# Designing a helical minibinder against a DUF7674 protein

The target is a DUF7674 domain-containing protein from Gammaproteobacteria.

Target sequence: MISGKEALNEILTLFPQLSEEVEEDEGLLHLQIGTFSHLAQSFIDSGNSGEFSKVCSLFVKLFPSADSDLENALNVSFLEHLDFIDGKCNKSWAYEAMPREMRKAWDEMEEYNAKIHGPR

Starting binder, 92 residues: DVSVGAAEILLHAFEAFLESNKDKNPEKIEKQGRKWHKFFRIFLRAARKKARKMGDEEREQIIEELEEGSIFIQRFFRKLRKYVKRQKKKKK

The binder sits on the target through its second and third helices. On helix 2, Arg41 and Arg45 face the target's acidic Glu21, Glu24 and Asp25. On helix 3, Ile71 and Gln74 lie near target His30 and Leu31, while Arg75 and Arg78 reach target Glu80.

All structures and binding effects here come from computation, and none is a laboratory measurement. Each step makes three replacements in the parent sequence, the best binder so far, and is compared with it. Replaced residues always belong to the binder, and the partners they touch belong to the target.

## The surface around target His30 and Leu31

The first step changes Ile71 to Tyr, Lys82 to Gln and Lys89 to Arg. Ile71 rests on target His30 and Val76, while the lysines only graze the target. The predicted effect is negative. Tyr71 keeps both partners, and Gln82 and Arg89 remain peripheral, so the contacts offer no clear explanation.

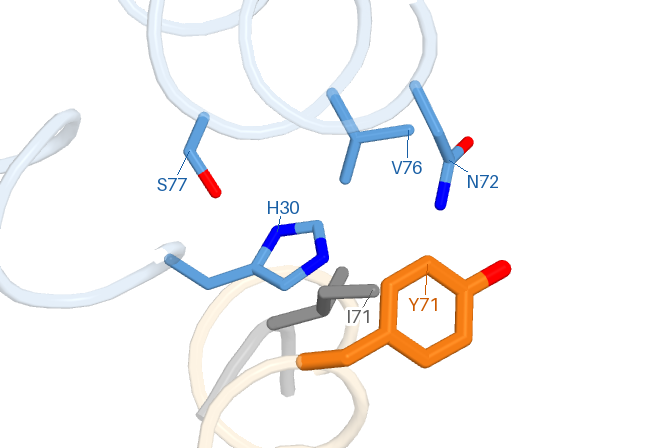
Ile71 to Tyr near target His30 and Val76, with the old side chain gray, the new one orange and target residues blue. Only one of the repeated predictions is pictured each time, with dashes for its possible hydrogen bonds; the text goes by what most predictions agree on, which may be fewer bonds.

Next come Arg41 to Lys, Arg48 to Asn and Gln74 to His. Arg41 forms salt bridges with target Glu21 and Asp25, Arg48 hydrogen-bonds to the Gly27 backbone, and Gln74 bonds to Ser77 and the His30 backbone. The combination is computed to be unfavorable. Lys41 retains only Leu31, Asn48 bonds to the Glu26 backbone instead, and His74 trades its hydrogen bonds for contact with His81. The lost polar pairings may outweigh the gains.

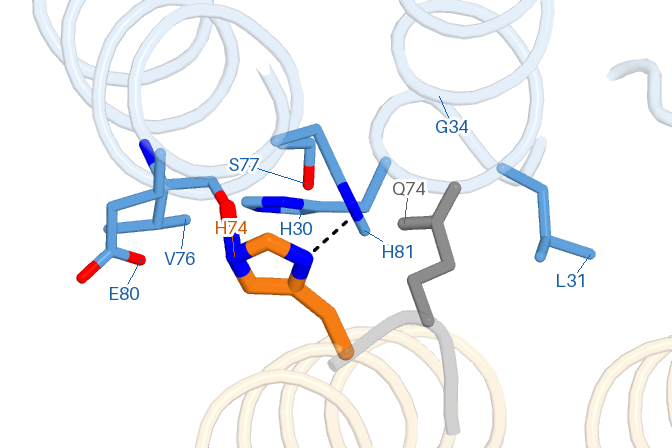
Gln74 to His among target His30, Leu31, Ser77 and His81.

The following step makes Arg48 to His, Gln74 to Leu and Arg78 to Lys. Arg48 lies along target Gly27 and Leu28, Gln74 touches Leu31 alongside its hydrogen bonds, and Arg78 meets Glu80 and His81. Here the predicted effect is positive, and this becomes the parent sequence. Leu74 nestles against His30, Leu31 and Gly34, Lys78 preserves a hydrogen bond to the Glu80 backbone, and His48 stays on Gly27. Glycine leaves room for a neighboring side chain, which a leucine could fill while burying nonpolar surface, though no replacement can be credited alone.

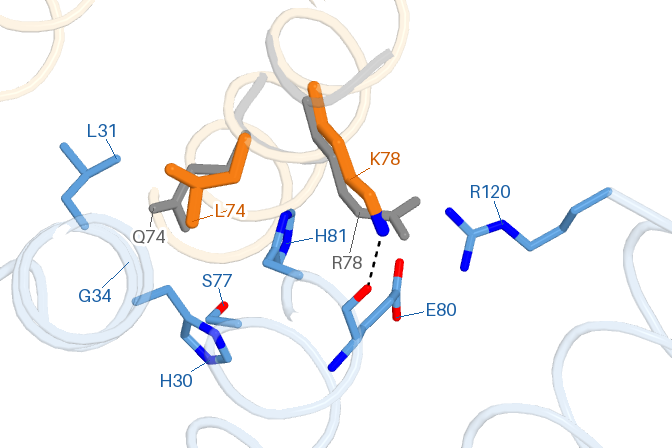
Gln74 to Leu and Arg78 to Lys beside target His30, Leu31, Gly34, Glu80 and His81.

Arg41 to His, Ile71 to Val and Leu74 to Asn follow. These positions hold the salt bridges to target Glu21 and Asp25, the contact with Val76, and the packing around Leu31. The result is computed to be strongly unfavorable, with no reliable bound arrangement. All three side chains shrink, and histidine is mostly uncharged, so charge pairing and packing may weaken together.

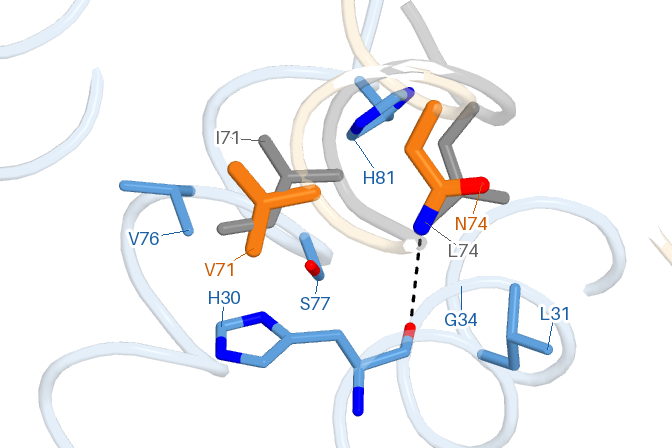
Leu74 to Asn and Ile71 to Val near target His30, Leu31, Gly34 and Val76.

Another step combines Glu67 to Tyr, Leu74 to Ala and Arg81 to Trp. Glu67 hydrogen-bonds to target His30, Leu74 covers Leu31 and Gly34, and Arg81 brushes His38. The predicted effect is sharply negative, and the binder's placement becomes uncertain. Alanine probably cannot fill the leucine's space, although either new ring could also interfere.

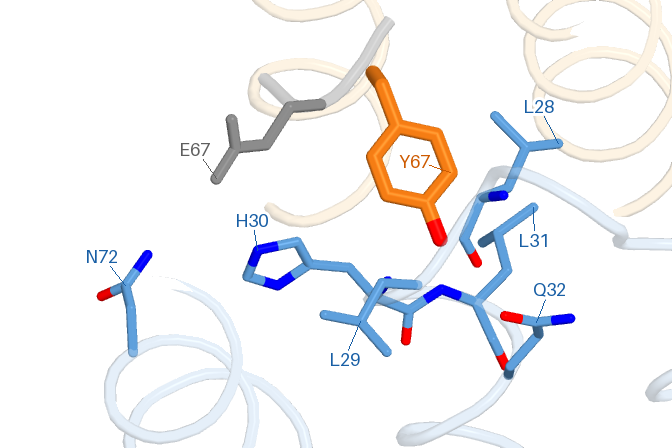
Glu67 to Tyr, overlaid on the parent's pose, near target Leu28, His30 and Asn72.

## The acidic flanks and the binder's C-terminal end

Arg45 to His, Arg75 to Ile and Lys78 to Trp alter both flanks. Arg45 pairs with target Glu24 and Asp25, Arg75 with Glu80, and Lys78 with the Glu80 backbone. This set is computed to be highly unfavorable, and no dependable complex emerges. Removing positive charge opposite both acidic regions is a plausible cause.

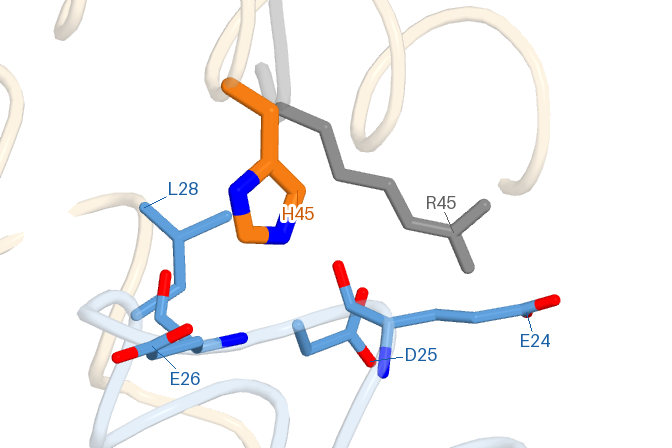
Arg45 to His, overlaid on the parent's pose, facing target Glu24, Asp25 and Glu26.

Within helix 3, the next replacements are Arg75 to Gln, Lys78 to Val and Arg81 to Thr. The first two positions engage target Glu80, and the third skims His38. A large negative effect is predicted, with the docking unresolved. Glutamine cannot form a salt bridge, and valine has no side-chain hydrogen-bond donor. Valine and threonine also branch close to the backbone, which tends to suit helices poorly.

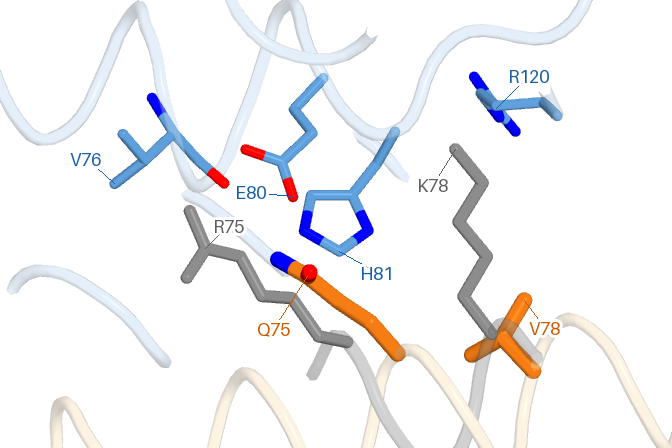
Lys78 to Val and Arg75 to Gln, overlaid on the parent's pose, by target Glu80 and His81.

Toward the C-terminus, a step makes Lys82 to Arg, Lys85 to Arg and Lys92 to Gln. None of these lysines has a consistent target partner in the parent sequence. The change is computed to be very unfavorable, leaving no trustworthy pose. The contacts do not explain why such mild replacements matter so much.

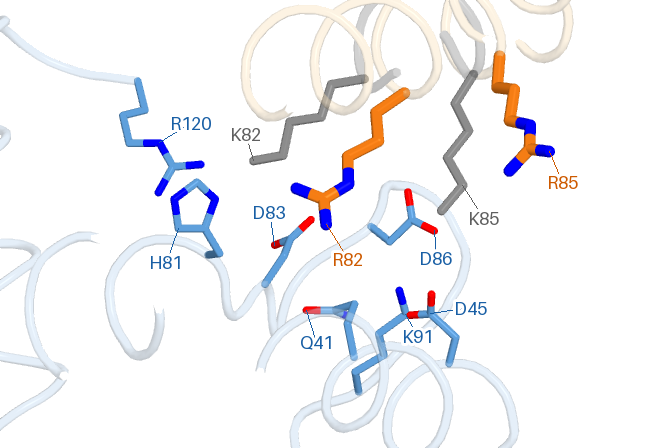
Lys82 to Arg and Lys85 to Arg, overlaid on the parent's pose, near target Asp45, Asp83 and Arg120.

## The central patch and its borders

Ser70 to Arg and Leu74 to Lys come with Lys89 to Arg. Ser70 and Leu74 both lean on target Leu31, while Lys89 just reaches Gly87. The predicted effect is strongly negative, and the binder finds no well-defined seat. Two long, charged side chains may crowd Leu31 and be costly to shield from water.

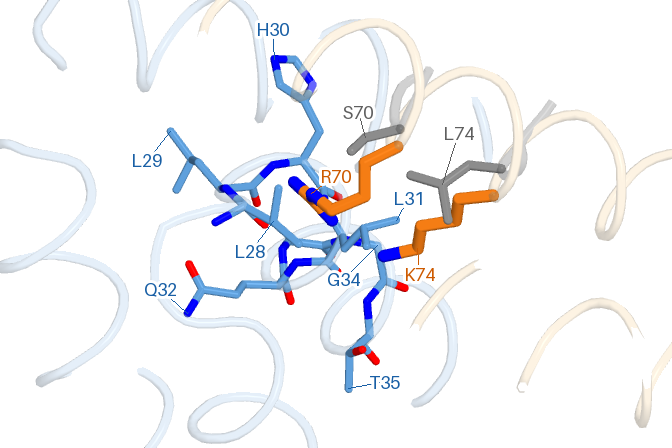
Leu74 to Lys and Ser70 to Arg, overlaid on the parent's pose, around target His30, Leu31 and Gly34.

The next set is Leu44 to Tyr, Arg75 to Asn and Lys85 to Asn. Leu44 lightly touches target Leu28 and Leu31, Arg75 pairs with Glu80, and Lys85 has no regular partner. Together they are computed to be markedly unfavorable, and the modelled complex is unreliable. Asparagine cannot reproduce the Glu80 salt bridge, and tyrosine may be a poor fit beside the target leucines.

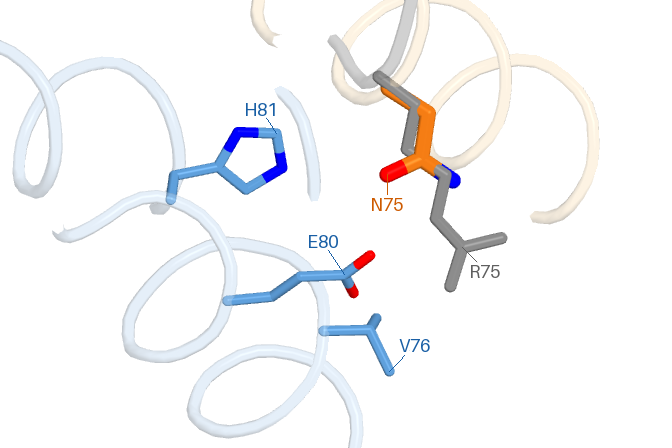
Arg75 to Asn near target Val76, Glu80 and His81.

Leu44 to Ile, Glu67 to Met and Arg75 to Tyr then change the light contact with the target leucines, the hydrogen bond to His30 and the salt bridge to Glu80. The predicted effect is negative by a wide margin. Ile44 and Met67 both settle on Leu28, Tyr75 only skims Glu80, and binder Ile71 leaves Val76. Binder Lys78 picks up a salt bridge to Glu80, but this apparently does not compensate for the lost contacts.

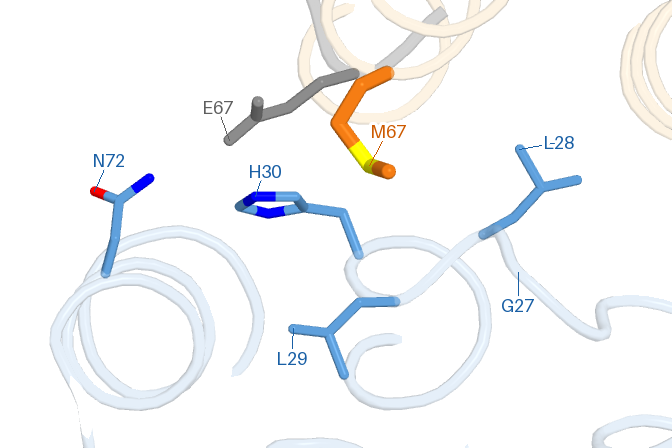
Glu67 to Met beside target Leu28, Leu29 and His30.

A further step makes Ile71 to Val, Leu74 to Phe and Lys82 to Arg. Both aliphatic residues touch target His30, Leu74 also meets Leu31 and Gly34, and Lys82 has no stable contact. The outcome is computed to be strongly unfavorable. The binder shifts, Val71 keeps only Val76, and Phe74 lies against His81. Arg82 gains salt bridges to Asp83 and Glu110 but approaches the like-charged Arg120. The phenyl ring may not fit the leucine's site, suggesting that shape matters there as well as hydrophobicity.

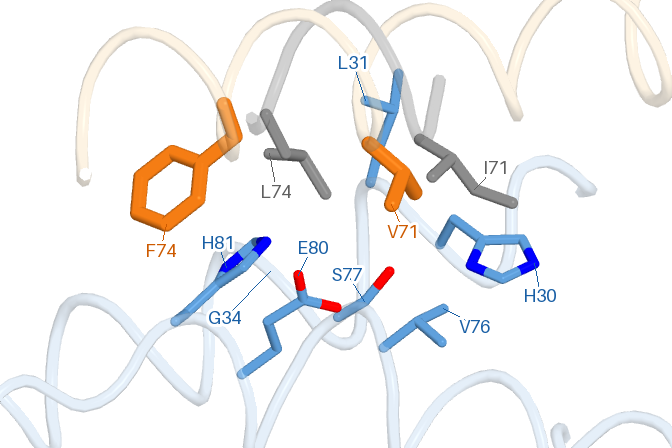
Leu74 to Phe and Ile71 to Val among target His30, Leu31, Val76 and His81.

His48 to Thr, Ile71 to Leu and Lys78 to Tyr come next. His48 rests on target Gly27, Ile71 spans His30 and Val76, and Lys78 bonds to the Glu80 backbone. The prediction is a large negative effect. Thr48 touches Leu28 instead, Leu71 loses His30, and Tyr78 keeps His81 without the backbone hydrogen bond. Helix 3 probably suffers from losing both packing and a flexible, charged donor.

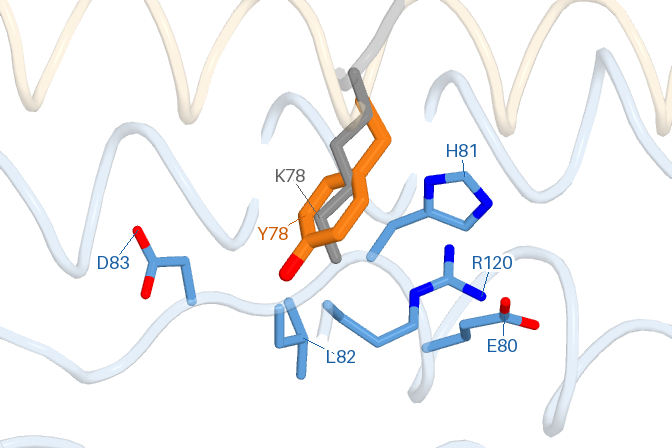
Lys78 to Tyr next to target Glu80, His81 and Asp83.

The following replacements are Leu44 to Val, Leu74 to Glu and Lys82 to Pro. Leu74 is seated on target His30, Leu31 and Gly34, whereas Leu44 makes glancing contact and Lys82 nothing persistent. This variant is computed to be highly unfavorable and has no convincing bound position. Glutamate brings negative charge to a largely nonpolar spot on an acidic target, and proline may disrupt helix 3.

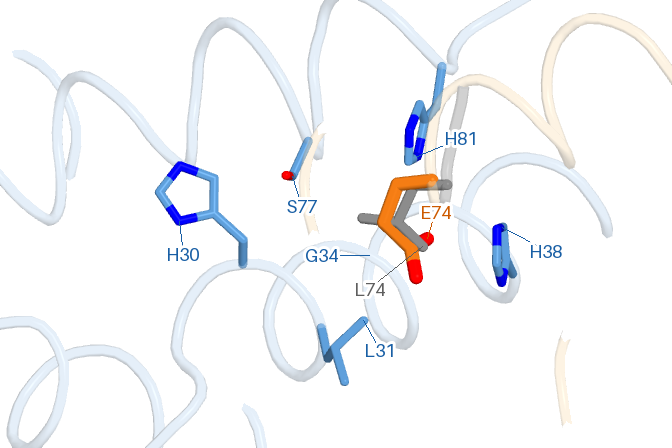
Leu74 to Glu facing target His30, Leu31, Gly34 and Ser77.

## The rim by target His30 and the helix 2 contacts

Glu67 to Lys, Ile73 to Leu and Arg81 to Met are made together. Glu67 hydrogen-bonds to target His30, Ile73 has no lasting partner, and Arg81 grazes His38. The predicted effect is positive, and all three enter the parent sequence. Lys67 lies against His30 without the hydrogen bond, Leu73 brushes Leu31, and Met81 makes no consistent contact. Binder Arg41 gains a hydrogen bond to the Leu31 backbone. Lysine may suit the target's overall negative charge, and leucine may steady the helix, but their contributions are not separated.

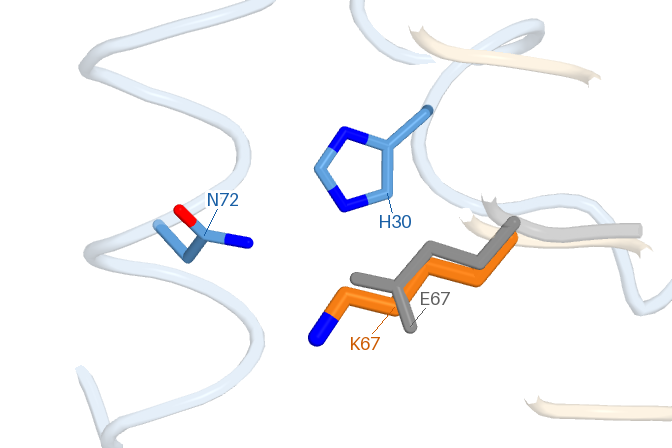
Glu67 to Lys beside target His30 and Asn72.

From this parent, a step makes Arg41 to Phe, Leu44 to Thr and Arg75 to Lys. Arg41 pairs with target Glu21 and Asp25 and bonds to Thr35 and the Leu31 backbone. Leu44 lightly meets Leu28 and Leu31, and Arg75 pairs with Glu80. The result is computed to be severely unfavorable, with no credible docking. Phenylalanine can supply none of Arg41's polar interactions, a likely cause, although the other replacements may contribute.

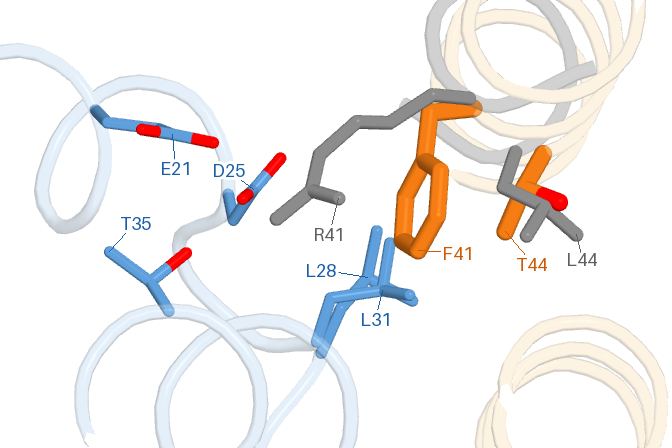
Arg41 to Phe and Leu44 to Thr, overlaid on the parent's pose, near target Glu21, Asp25, Leu31 and Thr35.

## What the target asks of a binder

The best design carries Arg48 to His, Glu67 to Lys, Ile73 to Leu, Gln74 to Leu, Arg78 to Lys and Arg81 to Met. Its predicted binding is far better than that of the starting design, and its interface is modelled with confidence.

Final sequence: DVSVGAAEILLHAFEAFLESNKDKNPEKIEKQGRKWHKFFRIFLRAAHKKARKMGDEEREQIIEELKEGSIFLLRFFKKLMKYVKRQKKKKK

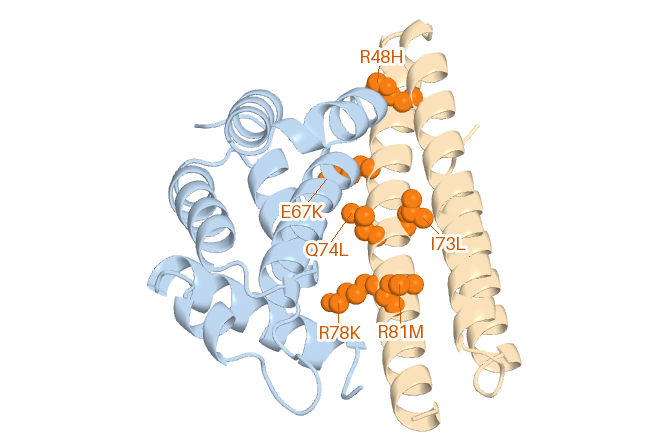
The final complex, with the target pale blue, the binder pale orange and side chains that differ from the start shown as orange spheres.

The predictions favor a snug, mostly nonpolar center between positively charged flanks. In the center, binder Leu74 fits against target Leu31, Gly34 and Ser77, Ile71 spans His30 and Val76, and a small Ser70 sits on Leu31. At the rim, binder Lys67 meets target His30, Leu66 meets Leu28, and His48 follows the Glu26 to Leu28 loop.

On one flank, the favored side chains are arginines at binder positions 41, 45 and 52, which reach the target's acidic residues from Glu21 to Glu26. On the other, binder Arg75 pairs with target Glu80, and Lys78 donates a hydrogen bond to its backbone.

Because replacements come in groups, these preferences remain inferences. The predictions argue against charged, aromatic or very small residues at binder position 74, against replacing Ile71 or Leu44, and against removing the flanking charges. Even lysine in place of Arg41 or Arg75 appears only in variants computed to be unfavorable.